Fitting a nanobody to thioredoxin TrxC

An arginine sits in a loop beside two helices of thioredoxin TrxC from Hyphomicrobiales. Its side chain offers a binding partner both a positive charge to pair with and a long, flat-tipped surface to lie against. That loop and those helices formed the site for the nanobody described here. Every structure and every effect on binding below is a computational prediction, not a measurement.

Target sequence: MSGPTLFTCASCGRKNRAPEGKPLEAARCGVCKTPLFADHPADVDEATFKRIAGGDDLPVVVDVWAPWCGPCRTMAPAFAQAAETMKGRMRFIKVNADTAPGLMQAYGIQGIPTMLMFKGGTLVNRVSGALPAGQIVSWASQGA

Starting nanobody: EVQLVESGGGLVQAGGSLRLSCVASGITLSDDVNAWYRQPPGNERDWVATIVRGVLFYADSVKGRFTVSRDNAKNTLYLQMNSLEPEDTATYYCWDFEAKIWGQGTLVTVSS

In silico complex, binder last:
Amino acid sequence: MSGPTLFTCASCGRKNRAPEGKPLEAARCGVCKTPLFADHPADVDEATFKRIAGGDDLPVVVDVWAPWCGPCRTMAPAFAQAAETMKGRMRFIKVNADTAPGLMQAYGIQGIPTMLMFKGGTLVNRVSGALPAGQIVSWASQGA
Amino acid sequence: EVQLVESGGGLVQAGGSLRLSCVASGITLSDDVNAWYRQPPGNERDWVATIVRGVLFYADSVKGRFTVSRDNAKNTLYLQMNSLEPEDTATYYCWDFEAKIWGQGTLVTVSS
């Protein structure tokens, strides 16, 4: 039925398999040794976003943000806290809208912050606007 | 049959307290994510609180007044509501991540 659980390293782009007998939250990339589930969400470029959102077996939550966006900066700690709380169950990544025009166009994003949620390569949930950590966790759980 | 049933709502004077219960049947409540939401009359459903394996989160509007807890032995999620205000008037719903279901809701009316 199922193959091994796959994760894309946010640092080097290499696909990794879940380690047998170890918690997923402790997993490291087999090539570059970077933790696959860091304490802080990884900032990734558009190419890496596509690999993770399209290829990972766990649900992926994406914060689409920009440095000039005040509400994005306000949400950043809450997004990090949600990522830590859900470590090992979901992946949390950030994509800078300024360097991801394809993402903005593909999903019709007109305002930021916008969170997108992917499961099995498919967009399953989205929400615009800054949310507190507990609401991010609850929202993400409803999409999974 | 799998369901969540909220209870404990009712009419209460401002400043009063209520304790809501959400009892799961047909499943065991997960140790994962549970949440309370509320829907004020004529408005959208608003987030109230989340519990994830003992980590508690509250909306700013209820922080310090509401407490979420989970009693796995009784298969029940609780919401203790203190210092109630008319703005807390809503139908309150519980959510369970494992079963991916909502309860049917319990109405809380806070009179001034």

Residues are numbered sequentially along each chain, not by an antibody scheme. In the starting model, the nanobody's CDR2 lay across the target helices carrying Thr85 and Gly134. Its framework and CDR3 followed the second helix towards the chain's end, while CDR1 reached the target's Arg89. In each round, a script made substitutions in the best nanobody so far, called the template, and the variant was compared with it.

Round 1 combined Phe57→Tyr in CDR2 with Lys100→Gln in CDR3, and the predicted effect was strongly negative. In the template, Phe57 bridged the helices by resting on the target's Gln81, Thr85, Ala133 and Gly134, and Lys100 touched its Ala144. The variant could not be placed reliably, so neither substitution could be singled out.

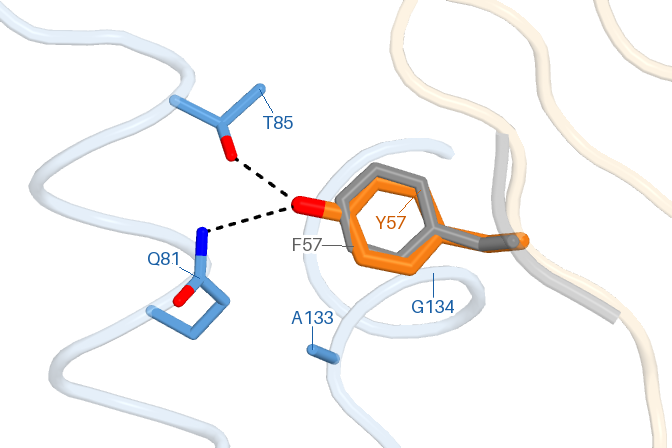
Phe57→Tyr beside the target's Gln81, Thr85, Ala133 and Gly134, with the old side chain in gray, the new one in orange and target residues in blue. Throughout, dashed lines are the polar contacts of just the one model drawn; some don't hold up in repeat predictions, and the text doesn't count them.

Round 2 tried Phe57→Leu alone, which was predicted to be severely damaging. Again no trustworthy complex emerged. Leucine is hydrophobic too, so the result suggested that shape mattered: a flat ring can cover the shallow surface around the target's Ala133 and Gly134 in a way a shorter, branched chain cannot.

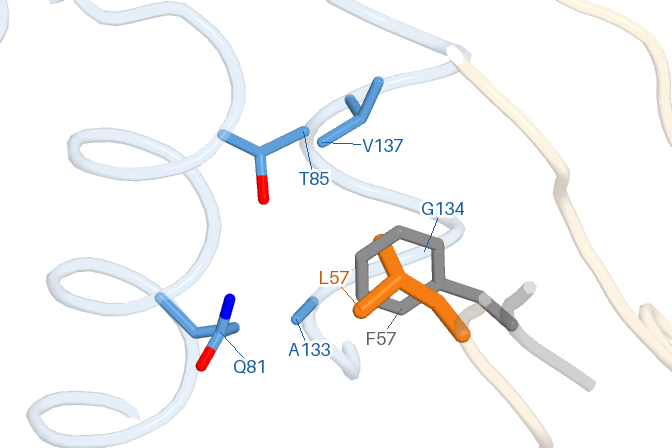
Phe57→Leu with the target's Gln81, Thr85, Ala133, Gly134 and Val137.

Round 3 brought together Asp32→Trp in CDR1 with Gly54→Asp and Phe57→Tyr in CDR2, and the variant underperformed in silico. Trp32 gave up the aspartate's salt bridge to the target's Arg89 and lay against that residue and Met86. Tyr57 kept the phenylalanine's contacts, reached the target's Val137 and hydrogen-bonded to its Thr85. Position 54 had no lasting contact before or after. These contacts did not explain the decline, and the template stayed.

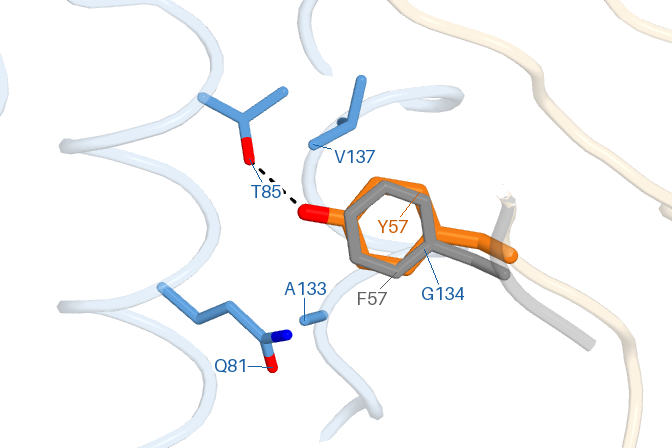
Phe57→Tyr among the target's Gln81, Thr85, Ala133, Gly134 and Val137.

In round 4, Val33→Ala in CDR1 made the modelled interface deteriorate sharply. Valine had nestled against the target's Met86, Val137 and Ser141, whereas alanine held none of them steadily. The nanobody's Phe97 shifted from the target's Ala144 towards Val137 and Ser138, and its Trp102 lost the target's Gln142. Removing the valine's methyl groups probably left a gap at a largely hydrophobic spot between the helices.

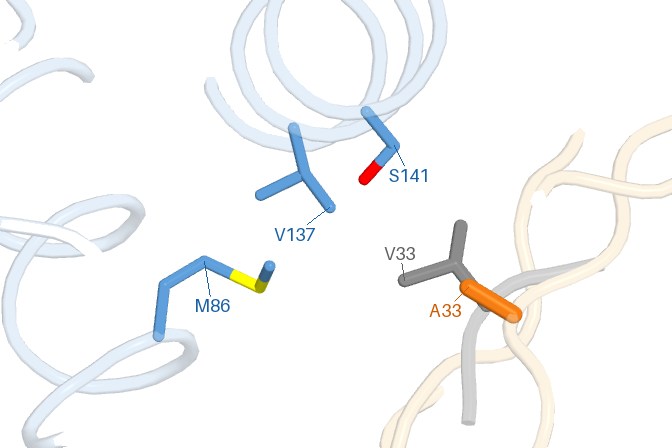
Val33→Ala with the target's Met86, Val137 and Ser141.

Round 5 paired Arg53→Trp in CDR2 with Trp95→Thr in CDR3 and was predicted to impair binding greatly. Arg53 had hydrogen-bonded to the backbone of the target's Thr85, while Trp95 had bonded to its Ser141 and leaned on Gln142. Threonine lacks that ring's reach, but without a dependable model the loss could not be divided between the substitutions.

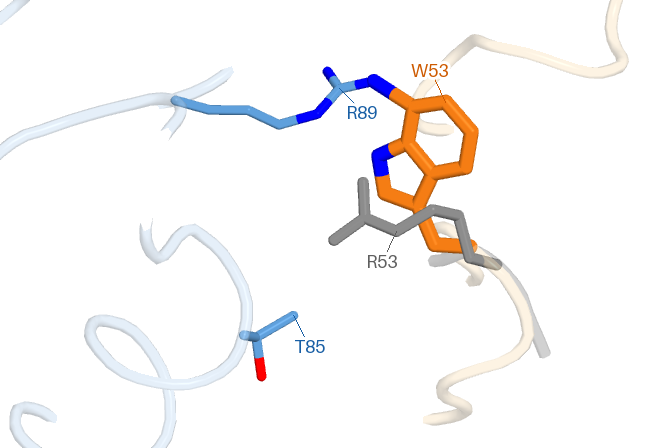
Arg53→Trp near the target's Thr85 and Arg89.

Asp32→Pro and Lys100→Val came in round 6, and the pair was predicted to be highly damaging. Proline cannot replace the aspartate's salt bridge to the target's Arg89 and restricts the loop's backbone, while valine is much shorter than the lysine that reached the target's Ala144. Either might have mattered, as the variant found no convincing position on the target.

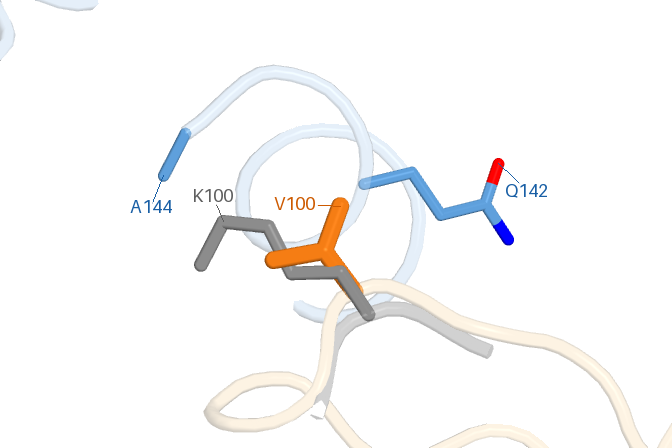
Lys100→Val near the target's Gln142 and Ala144.

Round 7 made Val33→Ala, Thr50→Arg in CDR2 and Phe97→Tyr in CDR3, with a large negative predicted effect. Thr50 had sat against the target's Gly134 and hydrogen-bonded to its backbone, a close approach that may leave little room for arginine. Phe97 had covered the target's Ser141 and Ala144. No reliable complex was obtained, and since Ala33 had already fared badly alone, little could be concluded about the other substitutions.

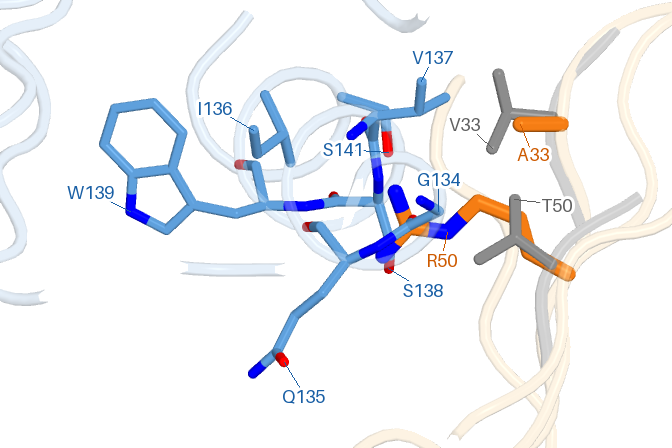
Thr50→Arg and Val33→Ala, with the variant laid onto the earlier design's pose, beside the target helix from Gly134 to Ser141.

With Arg53→Tyr in round 8, the variant underperformed badly in silico. The substitution removed a positive charge that had sat close to the target's Arg89, which might have seemed helpful. It also replaced the flexible chain that reached the backbone of the target's Thr85 with a stiff ring, and the complex could no longer be modelled with confidence.

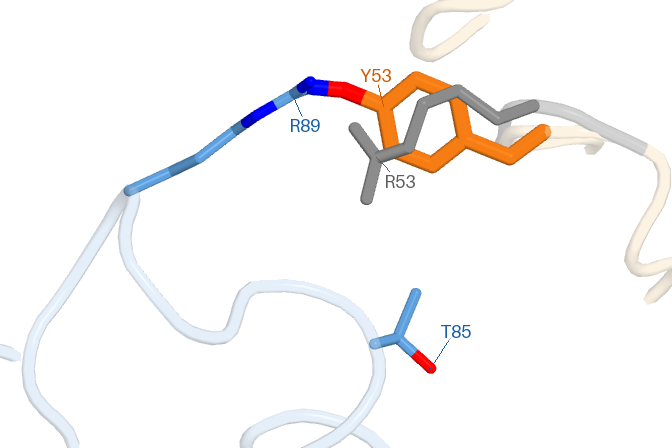
Arg53→Tyr near the target's Thr85 and Arg89.

Round 9 tested Arg53→Trp by itself, and it was predicted to impair binding severely. This time a model was available: the tryptophan leaned on the target's Arg89, and the hydrogen bond to Thr85 was gone. Together with the tyrosine result, this suggested that bulky aromatics fit poorly at position 53.

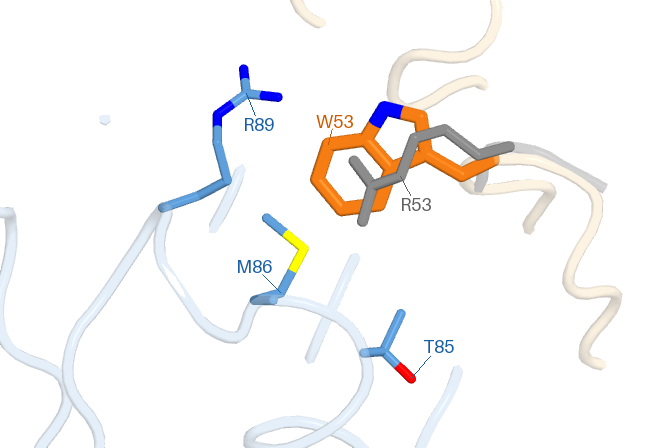
Arg53→Trp with the target's Thr85, Met86 and Arg89.

In round 10, Asp32→Tyr and Arg53→Lys were together predicted to be advantageous, and the variant became the template. Tyr32 traded the salt bridge for packing against the target's Met86 and Arg89, both good partners for an aromatic face. Lys53 made no persistent contact, so the bond to the target's Thr85 was evidently dispensable here, and the nearby like charges no longer met. The nanobody's Val52 also gained the target's Val137, while its Val33 lost Met86. The credit could not be split between the substitutions.

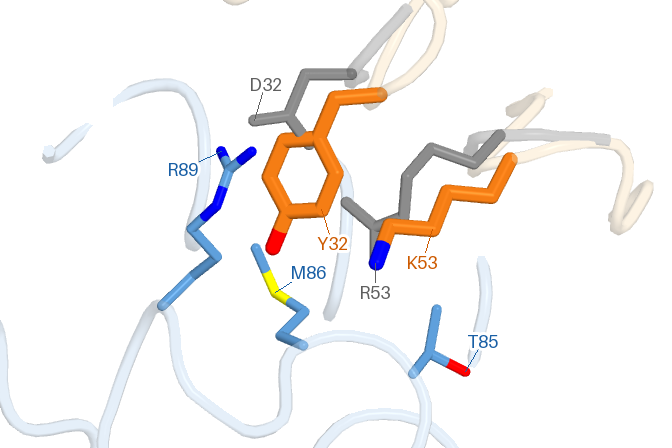
Asp32→Tyr and Arg53→Lys with the target's Thr85, Met86 and Arg89.

Round 11 applied Lys100→Gln alone, and the modelled interface improved. Where lysine had simply touched the target's Ala144, glutamine hydrogen-bonded to the backbone of its Ser141. An amide is a good partner for backbone groups left exposed near a helix end, which may have outweighed the loss of contact between the nanobody's Val52 and the target's Val137. The same substitution had been part of round 1, though with Tyr57 and on a different template. Gln100 was carried forward.

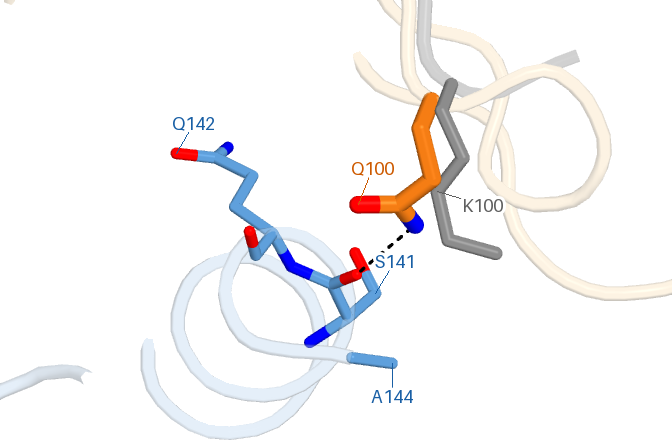
Lys100→Gln beside the target's Ser141, Gln142 and Ala144.

Tyr32→Glu and Phe97→Tyr followed in round 12, and their predicted effect was negative. In the updated template, both original rings lay against the target's Arg89. Glu32 formed a salt bridge with it instead, while Tyr97 left it but kept the target's Met90, Ser141 and Ala144. Elsewhere, the nanobody's Glu98 lost its own salt bridge to Arg89, Trp95 lost its hydrogen bond to Ser141, and Lys53 came close to the arginine's like charge. The new charge pair thus seemed to replace an existing one rather than add to it.

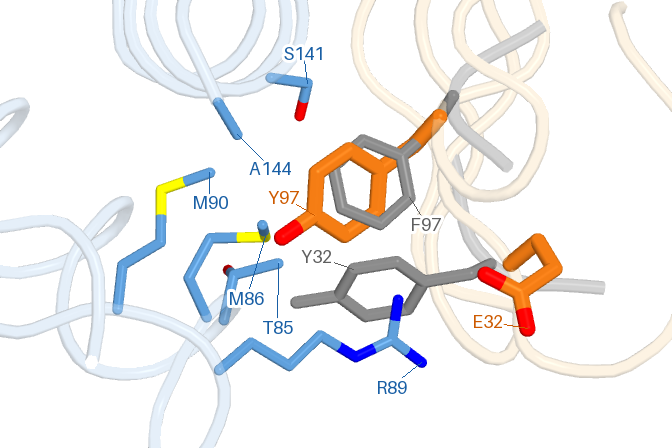
Phe97→Tyr and Tyr32→Glu with the target's Thr85, Met86, Arg89, Met90, Ser141 and Ala144.

Round 13 combined Val52→Tyr and Phe57→Met in CDR2 with Phe97→Tyr, and the modelled interface deteriorated drastically. Val52 had rested on the target's Thr85, and Phe57 on its Gln81, Ala133 and Gly134. The variant had no credible placement. Losing the ring at position 57 echoed round 2, although either new tyrosine could also have contributed.

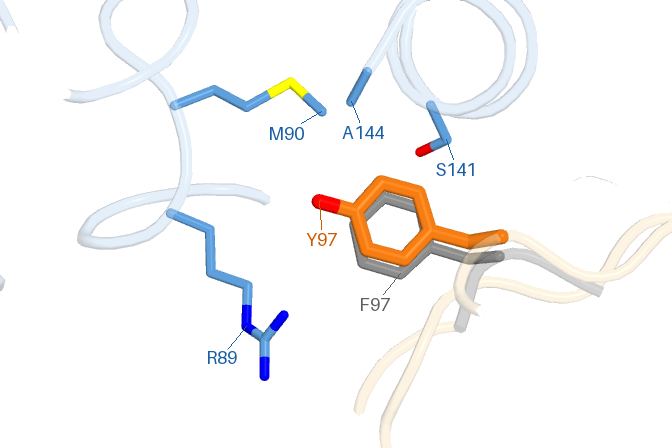
Phe97→Tyr near the target's Arg89, Met90, Ser141 and Ala144.

Round 14 introduced Tyr32→Trp, Lys53→Arg and Phe97→Ala, and the variant outperformed the template in silico and replaced it. Trp32 covered the target's Met86 as well as Arg89. The restored Arg53 hydrogen-bonded to the backbone of the target's Thr85 and Lys87, with no close approach to Arg89's charge. Ala97 gave up the phenylalanine's broad contacts and only grazed the target's Ser141, while the nanobody's Val52 and Phe57 regained the target's Val137 and Thr85, respectively. Shrinking position 97 may have made room for the larger ring, since Trp32 had accompanied Phe97 in the weaker variant of round 3, but no variant isolated that effect.

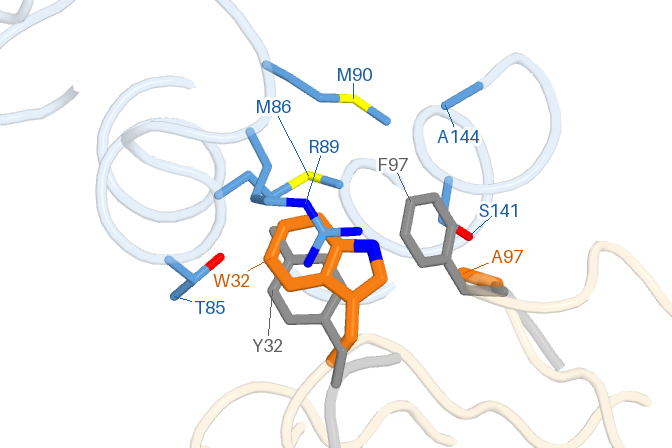
Tyr32→Trp and Phe97→Ala with the target's Thr85, Met86, Arg89, Met90, Ser141 and Ala144.

Val55→Gln in CDR2, tried in round 15, was predicted to be tolerated, with essentially no change. A hydrogen bond to the target's Thr85 replaced the valine's packing there, and the nanobody's Phe57 lost touch with the same residue. Threonine offers both a methyl and a hydroxyl, so the exchange was plausibly even. The template kept Val55.

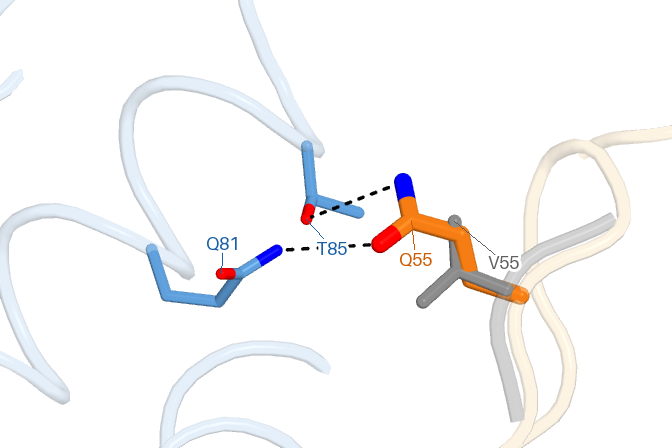
Val55→Gln near the target's Gln81 and Thr85.

Round 16 made Val33→Leu, Thr50→Ser and Val55→Arg, a combination predicted to be very damaging. Leu33 kept the target's Ser141 but lost Val137, and Ser50 held neither the threonine's bond to the Gly134 backbone nor its packing on Gly134 and Val137. The nanobody's Val52 also slipped off Val137. Arg55 gained a salt bridge to the target's Glu84 and a hydrogen bond to Thr85, which apparently could not make up for the loosened centre.

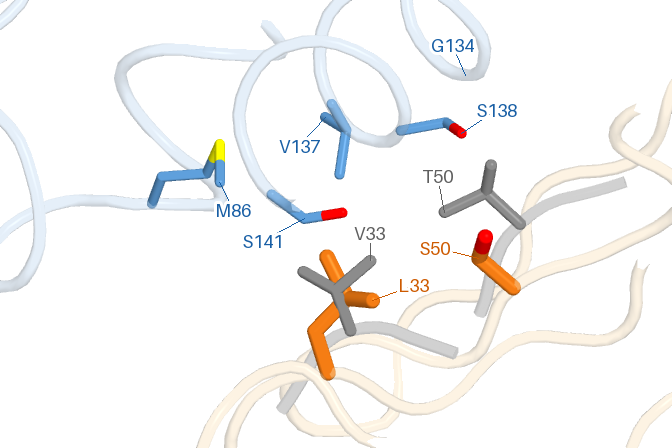
Val33→Leu and Thr50→Ser with the target's Met86, Gly134, Val137, Ser138 and Ser141.

The best design was therefore the template from round 14. It differed from the start by Asp32→Trp, Phe97→Ala and Lys100→Gln, far outperformed it in silico and had a confidently modelled interface.

Final nanobody: EVQLVESGGGLVQAGGSLRLSCVASGITLSDWVNAWYRQPPGNERDWVATIVRGVLFYADSVKGRFTVSRDNAKNTLYLQMNSLEPEDTATYYCWDAEAQIWGQGTLVTVSS

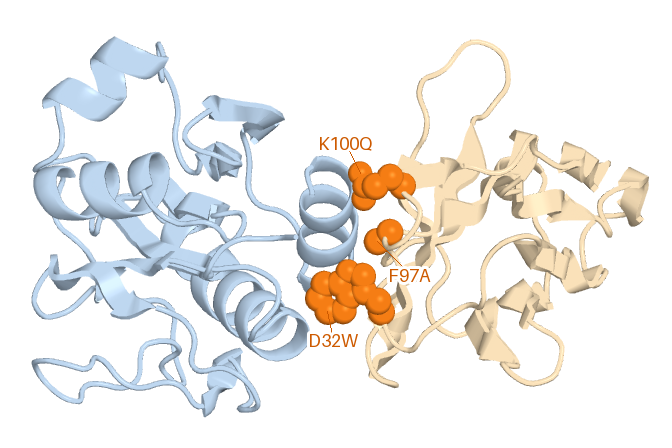
The whole final complex, with the target in pale blue, the nanobody in pale orange and the side chains that differ from the start as orange spheres.

Against this target, the predictions favored a compact centre, with the nanobody's Val33, Thr50 and Val52 gathered around the target's Val137 and Phe57 lying flat across both helices. At the target's Arg89 they favored an aromatic at nanobody position 32, with Glu98 supplying the salt bridge and, alongside Trp32, a small residue at 97. Position 53 suited a flexible arginine or lysine, 100 suited a glutamine able to bond to the target's backbone, and 55 accepted valine or glutamine. The nanobody's Tyr37, Trp47, Trp95 and Trp102 lined the target from Pro132 to Gln142, though none was varied alone.

The clearest things to avoid, on these predictions, were alanine at 33, leucine at 57 and aromatic rings at 53. Every variant that altered Thr50 or carried Tyr97 also fell behind, though always alongside other substitutions, and a new salt bridge was no guarantee of better predicted binding.